A histidine sits on a helix of the DUF2325 domain-containing protein, close to a valine, an arginine and a leucine, with an acidic loop just beyond. This protein was the target for a ranked series of antibody Fv mutants, each made from the best design up to that point.

The target sequence was: MSVVIVGGHDRMVARYKKICKSYKCKVKVFTQMRADFNKQIGSPDVLVLFTSTVSHKMVRCALDEVDSDRTDIVRCHTSSGTALTEILEECCCKCSKCGGKCDGESA

The starting Fv was: VH: QVQLVQSGAEVKKPGASVKVSCKASGYIDTSNQIHWVRQAPGQGLEWMGRITISFGTAKYAPRLQDRVTMTRDTSTSTVYMELSSLRSEDTAVYYCARLDTKTKILYWGQGTTVTVSS VL: DVVMTQSPLSLPVTLGQPASISCKSSQSFLQFLGPNFLHWFQQRPGQSPRRLIYKVSNRLSGVPDRFSGSGSGTDFTLKISRVEAEDVGVYYCMQSVQLPRTFGQGTRLEIK

Modelled complex:
């Protein structure tokens, strides 16, 4: 599963990547606007928007690039490692983390 | 060329369950989601939910969440929608749909007619 | 739920004339992260639906340029500049600003 994270703190990038790796997710993290940002986003399975730490322009650019029929868009007010873990539990945990024994099937 | 092929028509009695299959053929790694939409005779479209192919996680329309279950079989590239406790108002054509991220075309299965009658 | 309301529900049109279909939402799309997540579908008689326009105004490949979409907030419009016989069918708007996804009731376009 591919994940794009937009926002968060620069110092958290390594932690975000470690958390995503534990869910066997490929991740790209964008904490600041940069050249070719729209091309770098691609078509991820999940787009995480840490809205408290990101500019509106950056959010708009990401949303213009993705399609809601392909990408799960998750807005989160906070940008903690716990917040990311909860998002990934909801999106991924079904079977990828525990080799088919994931208890994330609560719905 | 991506095709979604659904299982055949079904006739069910009230209170029974139905399980509709949707098999993807051709190149399918361009989208991780299969959506289910139904259409009662002469009526509009109702979104039922979607399932991710990679992890089998589903989100359902709140009206249906107590009766609908979506599952997948990665070995056959097939997803399933099961609706339980059927009522006459569940009589509809059931569609699966998948986005092609390259062309932005939303591909639909041919539809599966489910008739609920006593 | 975001409720989508279409008008008219029945649209008889003379060949070659313009057609316009309105789609209004119960909540302004401006309050959502994706304020242009409004899409248009066509369902020809006896066929599965197909997406014509995504994100308000983006035509899909193979959709004739006589189809155009516009709007924002609560009000969205699909226009057909010159109706052709192949345009007969039911047209739906759909929102993807929140779950559950919801469609309008549909607008049946017919040639009179």
């Amino acid at each position: 599963m591919s994940v794009v994270i937009v926002g968060g703190h620069d110092r958290m990038v390594a932690r975000y990547k470690k958390i995503c790796k534990s869910y066997k997710c490929k991740v790209k993290v964008f904490t600041q606007m940069r050249a070719d940002f729209n091309k770098q986003i691609g078509s991820p399975d999940v787009l995480v928007l840490f809205t408290s730490t990101v500019s509106h322009k950056m959010v708009r650019c990401a949303l213009d690039e993705v399609d809601s029929d392909r990408t799960d868009i998750v807005r989160c007010h906070t940008s903690s490692g716990t917040a990311l873990t909860e998002i990934l539990e909801e999106c991924c945990c079904k079977c990828s983390k525990c080799g088919g024994k994931c208890d994330g099937e609560s719905a | 060329q991506v095709q979604l092929v659904q299982s055949g028509a079904e006739v069910k009695k009230p209170g029974a369950s139905v399980k509709v299959s949707c098999k993807a053929s051709g190149y399918i790694d361009t989208s991780n989601q299969i959506h289910w939409v139904r259409q009662a005779p002469g009526q509009g479209l109702e979104w039922m939910g979607r399932i991710t192919i990679s992890f089998g996680t589903a989100k359902y329309a709140p009206r249906l969440q107590d009766r609908v279950t979506m599952t997948r079989d990665t070995s056959t590239s097939t997803v399933y929608m099961e609706l339980s406790s059927l009522r006459s108002e569940d009589t509809a054509v059931y569609y699966c749909a998948r986005l092609d991220t390259k062309t932005k075309i939303l591909y639909w299965g041919q539809g599966t007619t489910v008739t609920v009658s006593s | 739920d975001v409720v989508m309301t279409q008008s008219p529900l029945s649209l008889p049109v003379t060949l070659g004339q313009p057609a316009s279909i309105s789609c209004k939402s119960s909540q302004s799309f401006l309050q959502f992260l994706g304020p242009n997540f409004l899409h248009w579908f066509q369902q020809r008689p006896g066929q599965s639906p197909r997406r014509l326009i995504y994100k308000v105004s983006n035509r899909l490949s193979g959709v004739p340029d006589r189809f155009s979409g516009s709007g924002s907030g609560t009000d969205f419009t699909l226009k057909i500049s010159r109706v052709e016989a192949e345009d007969v069918g039911v047209y739906y708007c759909m929102q993807s600003v929140q779950l559950p996804r919801t469609f309008g009731q549909g607008t049946r376009l017919e040639i009179k």

Every structure here, and every gain or loss in binding, was computed rather than measured. Residues are numbered sequentially along each chain, and heavy-chain and light-chain residues belong to the antibody.

The first mutant carried heavy-chain R50->I, in CDR-H2, and was predicted to be a weaker binder than the starting design. Neither could be placed on the target with confidence, so there were no contacts to compare. The mutation removed a positive charge, which may have mattered against a surface rich in aspartates. The arginine was kept.

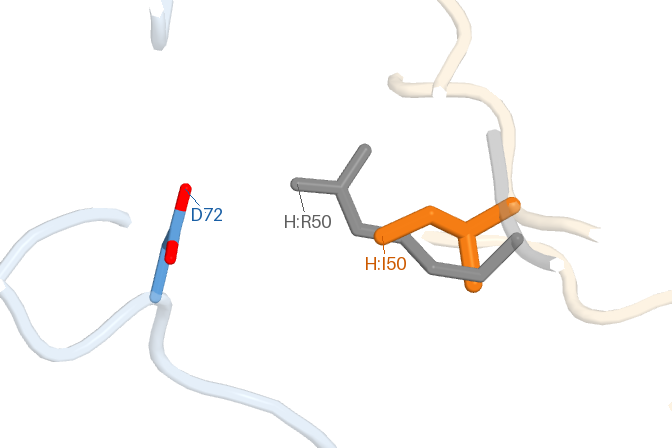
Heavy-chain R50->I is shown near target D72, with the old side chain in gray, the new one in orange and the target in blue. Each close-up shows one of several predicted models, with close polar atoms joined by dashes; the text goes by what most predictions agree on, which may be fewer bonds.

Binding was next evaluated for light-chain L33->Y, in CDR-L1, and the prediction improved. Where the starting design had no dependable pose, this mutant settled onto the target with its tyrosine against T51, H56 and V59. A broad aromatic ring probably covered that partly polar, partly greasy patch better than leucine could. The mutant became the running best.

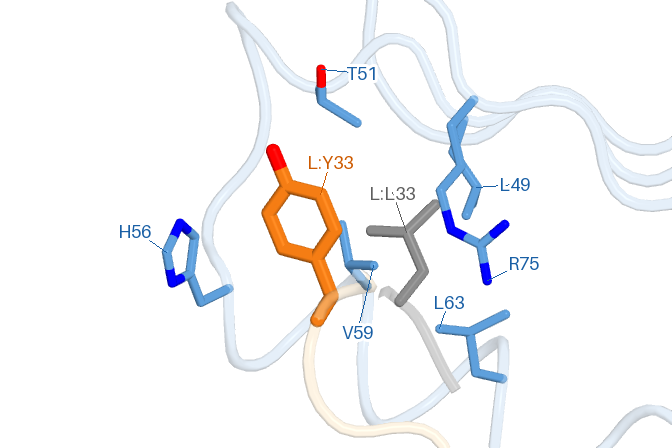
Light-chain L33->Y is shown among target residues including T51, H56, V59 and R75.

Introducing heavy-chain H35->K, in CDR-H1, was predicted to lower binding sharply. The histidine had only grazed target D69, yet with lysine the complex could no longer be modelled reliably. So slight a contact does not explain the loss. This position usually lies near the junction of the two variable domains, and the histidine may have supported the shape of the binding site.

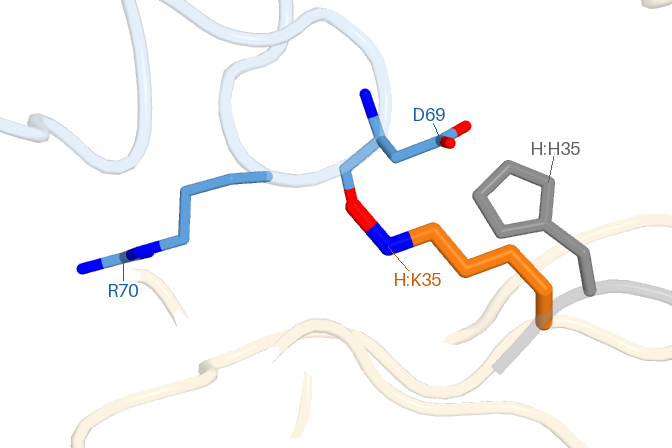
Heavy-chain H35->K is shown beside target D69 and R70.

For light-chain S96->I, in CDR-L3, the computed affinity fell far below that of the running best. The serine had made a hydrogen bond to target S68, and the mutant had no clear binding position. Isoleucine lacks a hydroxyl and adds branched bulk, both plausible drawbacks so close to a polar loop.

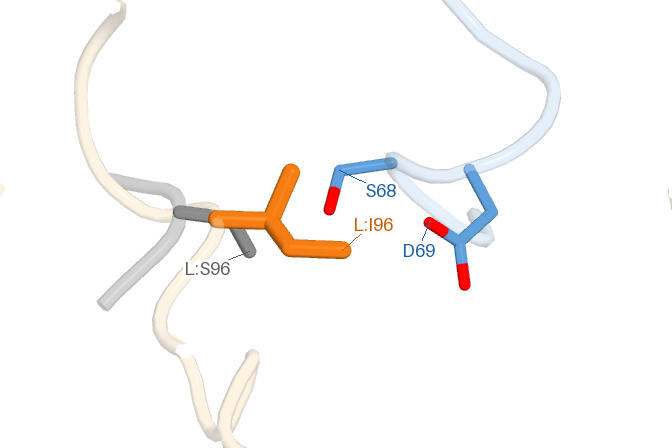
Light-chain S96->I is shown with target S68 and D69.

With light-chain S96->P, binding was also expected to decrease steeply. Again the serine's bond to target S68 was given up, and no trustworthy pose emerged. Proline is compact, but it offers no side-chain hydrogen bond and restricts the backbone, so it may have distorted CDR-L3 as well.

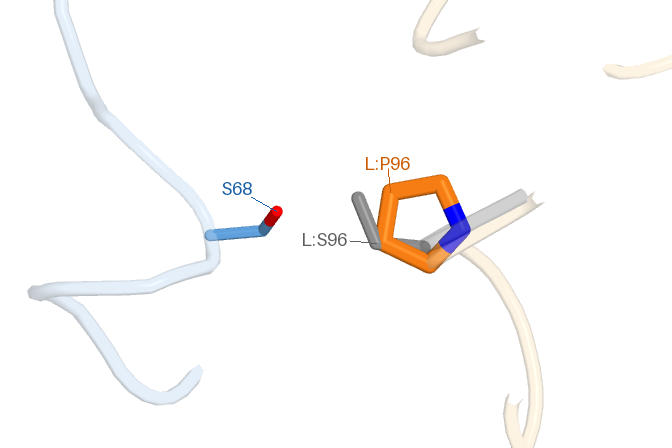
Light-chain S96->P is laid onto the earlier design's pose, next to target S68.

Light-chain F32->M, in CDR-L1, yielded an antibody predicted to grip the target more firmly. Both residues made a hydrogen bond to target R75 through their backbone, but the pose shifted. Light-chain Y33 gained its own backbone bond to R75 while slipping off target H56, and light-chain R101 gained a hydrogen bond to target S68. The flexible methionine may have helped by letting other residues settle differently. It was carried forward.

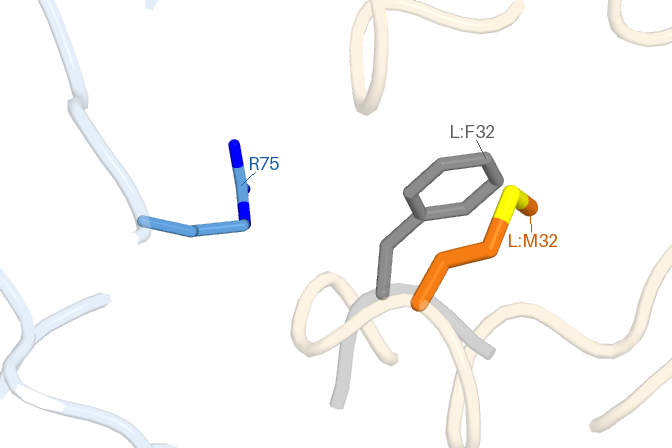
Light-chain F32->M is shown beside target R75.

Versus the running best, the light-chain P35->Y mutant was predicted to be a far stronger binder. The proline, also in CDR-L1, had rested on target R60 alone. Tyrosine lay along the target helix across H56, V59, R60 and L63, and formed a hydrogen bond to H56. Light-chain Y33 regained its contact with that histidine, while light-chain N36 lost a hydrogen bond to target D64. A ring with a polar tip apparently suited a helix face that mixes hydrophobic side chains with a histidine. This became the new running best.

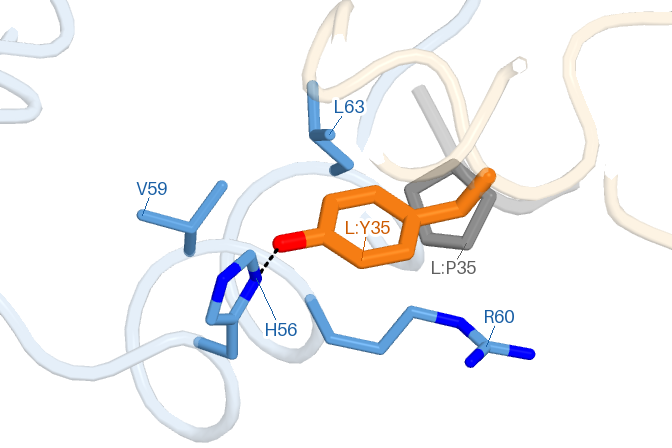
Light-chain P35->Y is shown with target H56, V59, R60 and L63.

When light-chain Y33->D was evaluated, modelled binding suffered badly. The tyrosine had covered target T51, H56 and V59 and bonded to R75 through its backbone, whereas the aspartate mutant found no convincing pose. A short, charged side chain was probably unable to replace the ring's packing, even with a target arginine nearby.

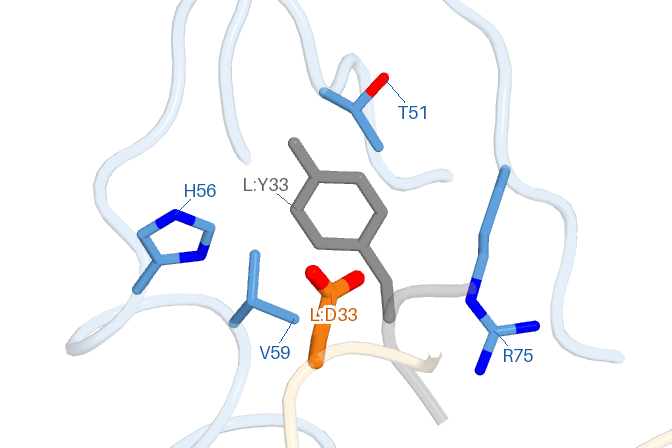
Light-chain Y33->D is shown with target T51, H56, V59 and R75.

Introducing light-chain F37->I, in CDR-L1, was expected to weaken binding greatly. The phenylalanine had nestled against target L63, S68 and I73, where helix, loop and strand come together. With isoleucine, the antibody's placement became uncertain. Hydrophobic character alone seemed insufficient without the ring's reach and flat shape.

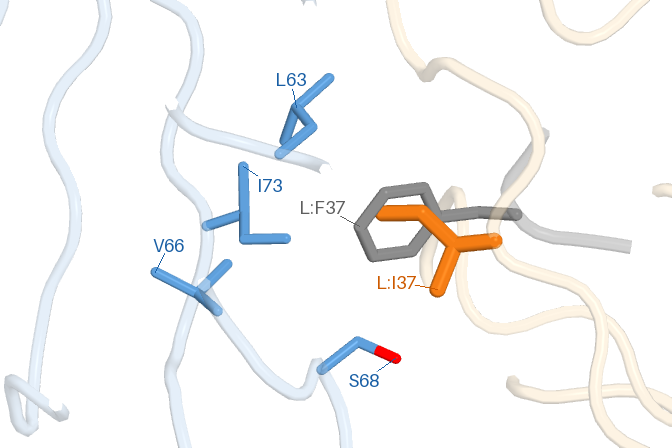
Light-chain F37->I is shown among target L63, V66, S68 and I73.

The affinity estimate for light-chain F37->K was likewise a large decline from the running best. This mutant also lacked a reliable pose. Lysine is long, but in the ring's place it would bring a charge up against target L63 and I73, which was probably costly.

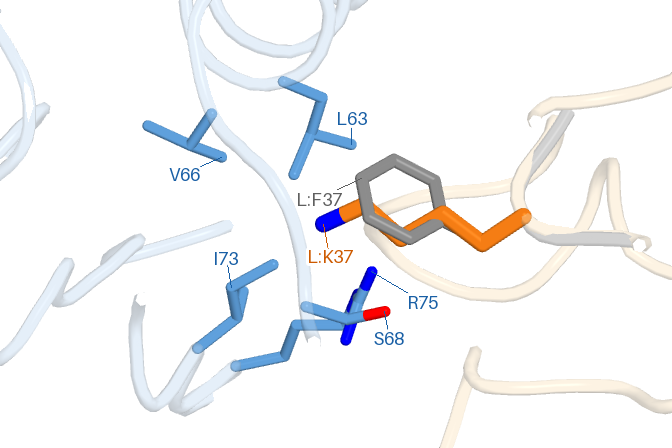
Light-chain F37->K is laid onto the earlier design's pose, among target L63, V66, S68, I73 and R75.

Once light-chain L30->I was made in CDR-L1, binding was expected to increase. Leucine and isoleucine each only brushed target H56, so the contacts do not account for the gain. The different branching may have subtly influenced the loop's shape. The mutation joined the running best.

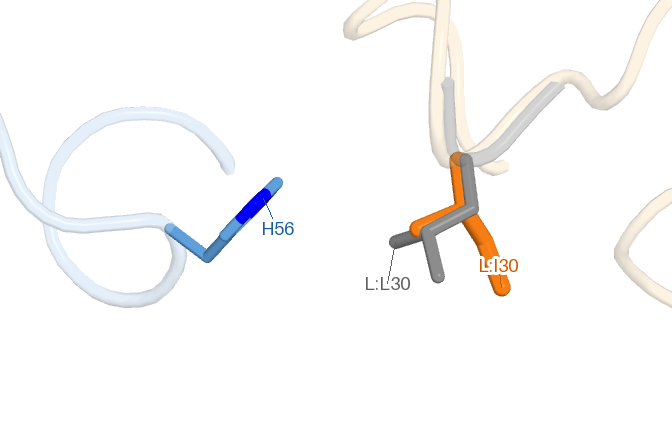
Light-chain L30->I is shown near target H56.

Light-chain Y35->L gave an antibody predicted to hold the target much less firmly. Leucine kept the contact with target R60 but gave up H56, V59 and L63. Light-chain Y33 also came off H56, and light-chain R51 lost its salt bridge to target D67. The hydrogen bond from light-chain N36 to target D64 returned, but apparently could not make up for leaving so much of the helix uncovered.

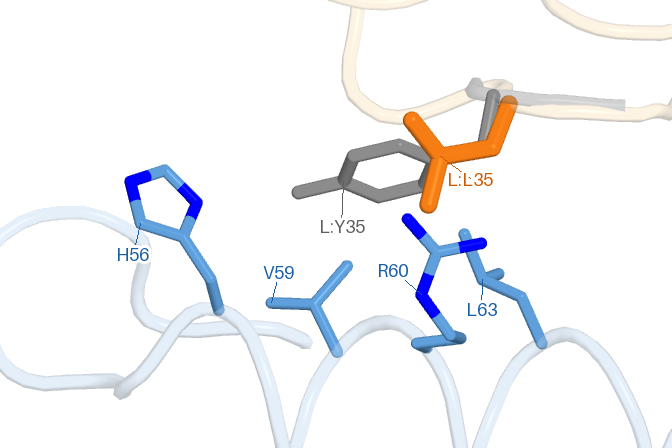
Light-chain Y35->L is shown with target H56, V59, R60 and L63.

Against the running best, light-chain Y33->Q was computed to be much the weaker binder. Glutamine preserved the backbone bond to target R75 and still touched T51, but no longer lay against H56 or V59. Light-chain Y35 lost its packing against H56 too, and light-chain R101 traded a hydrogen bond to target S68 for contact with D69. Since the backbone bond survived, the tyrosine side chain itself was probably what mattered.

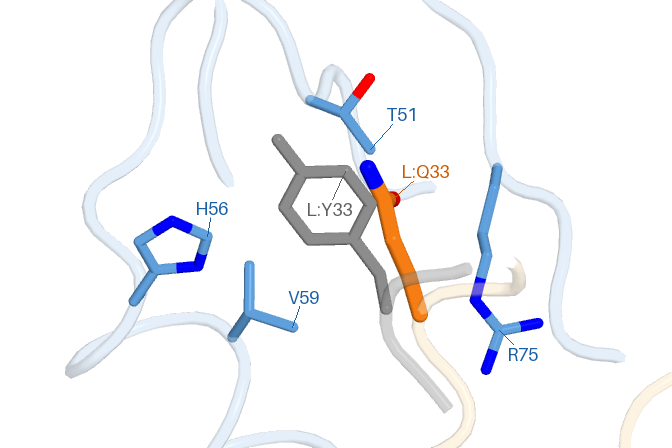
Light-chain Y33->Q is shown with target T51, H56, V59 and R75.

Binding was then evaluated for light-chain R101->F, in CDR-L3, and the prediction was far worse. Arginine had made hydrogen bonds to the backbone and side chain of target S68, along with a salt bridge to D69. Phenylalanine merely skimmed S68, and the pose moved. Heavy-chain K104 took over the salt bridge to target D67 from light-chain R51, light-chain N36 bonded to target D64, and heavy-chain F55 left target D45. The acidic loop seemed to need a charged hydrogen-bond donor here, a role the ring could not fill.

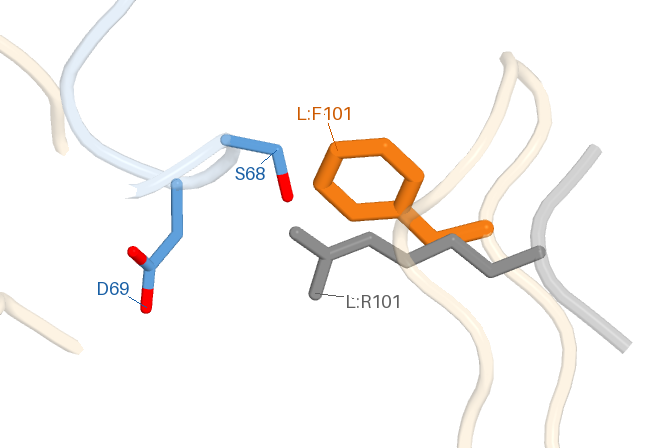
Light-chain R101->F is shown beside target S68 and D69.

Introducing light-chain S96->H lowered predicted binding. Histidine kept the hydrogen bond to target S68, and heavy-chain Q33 and H35 picked up contacts with target D69. However, heavy-chain S31 lost its hold on the target's D69 backbone and on R70. Retaining the polar contact may explain why the penalty was milder than those seen with isoleucine and proline, while the extra bulk probably disturbed the fit around the loop.

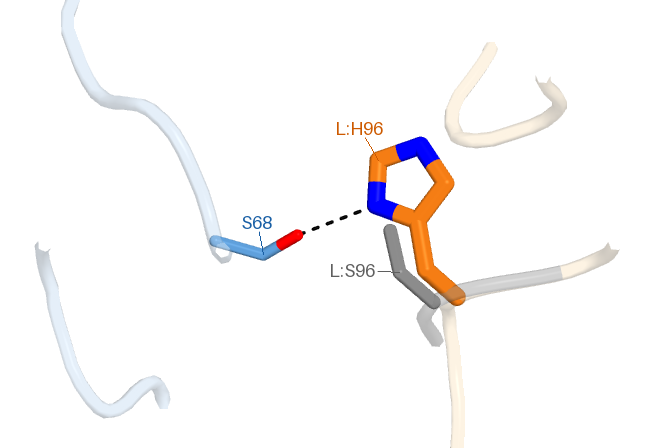
Light-chain S96->H is shown next to target S68.

For light-chain Y35->E, computed affinity dropped steeply from the running best. Glutamate stayed against target R60 and formed a salt bridge with it, but abandoned H56, V59 and L63. Light-chain N36 regained its bond to target D64, while heavy-chain S31 lost target D69 and R70, and light-chain R51 lost its salt bridge to target D67. Pairing charges appeared to be a poor exchange for broad coverage of the helix.

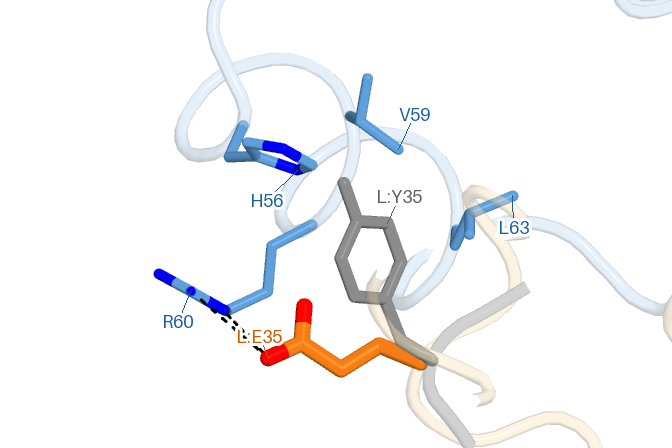
Light-chain Y35->E is shown with target H56, V59, R60 and L63.

With light-chain F37->L in place, binding was expected to decrease. Leucine still reached target L63, but not S68 or I73. Light-chain R101 also lost a hydrogen bond to S68, and light-chain N36 gained one to target D64. Leucine seemed a closer stand-in for the ring than isoleucine or lysine, though it filled only part of the space.

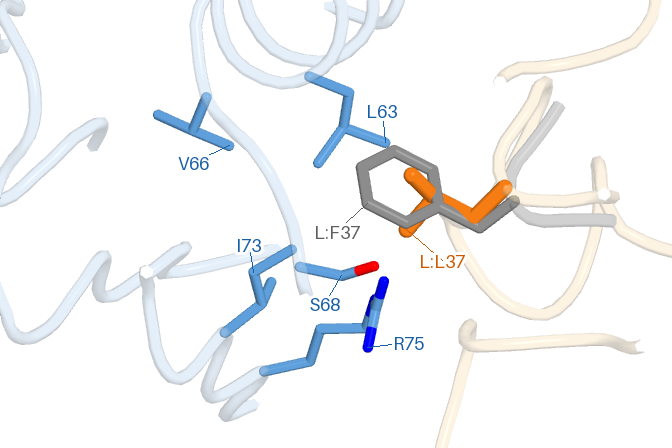
Light-chain F37->L is shown among target L63, V66, S68, I73 and R75.

The best design overall combined light-chain L30->I, F32->M, L33->Y and P35->Y, all in CDR-L1. It had a confidently modelled interface and was predicted to bind far better than the starting Fv.

Its sequence was: VH: QVQLVQSGAEVKKPGASVKVSCKASGYIDTSNQIHWVRQAPGQGLEWMGRITISFGTAKYAPRLQDRVTMTRDTSTSTVYMELSSLRSEDTAVYYCARLDTKTKILYWGQGTTVTVSS VL: DVVMTQSPLSLPVTLGQPASISCKSSQSFIQMYGYNFLHWFQQRPGQSPRRLIYKVSNRLSGVPDRFSGSGSGTDFTLKISRVEAEDVGVYYCMQSVQLPRTFGQGTRLEIK

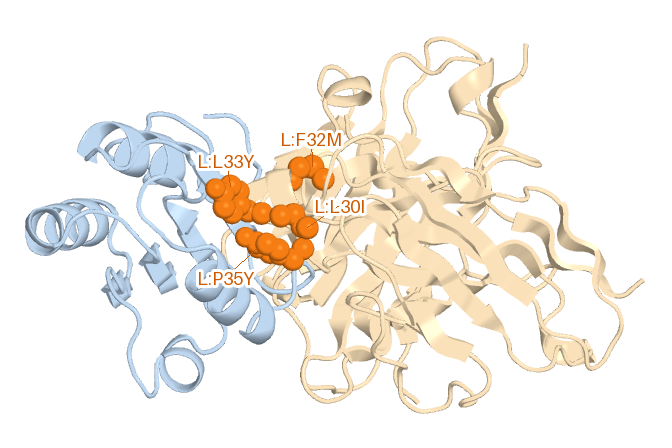
The whole final complex is shown with the target in pale blue, the antibody in pale orange and the side chains that differ from the start as orange spheres.

Above all, the predictions favored aromatic side chains along the target's helix. Tyrosines at light-chain 33 and 35 shared target H56 and V59, and phenylalanine at light-chain 37 spanned target L63, S68 and I73. Every non-aromatic alternative tried at these positions fared worse. Nearby, methionine at light-chain 32 and isoleucine at light-chain 30 were preferred, perhaps for their effect on the loop.

At the target's acidic loop, the predictions favored polar and positive partners: a small serine at light-chain 96 for target S68, and arginine at light-chain 101 for S68 and D69. In the final model, light-chain R51 formed salt bridges with target D67 and D69, and heavy-chain R50 with target D72, which may explain why that arginine was worth keeping.

The changes to avoid, by these predictions, were giving up the rings on the helix, putting hydrophobic residues in place of the loop's polar partners, enlarging light-chain S96 and swapping heavy-chain H35 for lysine. A new salt bridge to target R60 or a hydrogen bond to target D64 did not repay the loss of aromatic packing.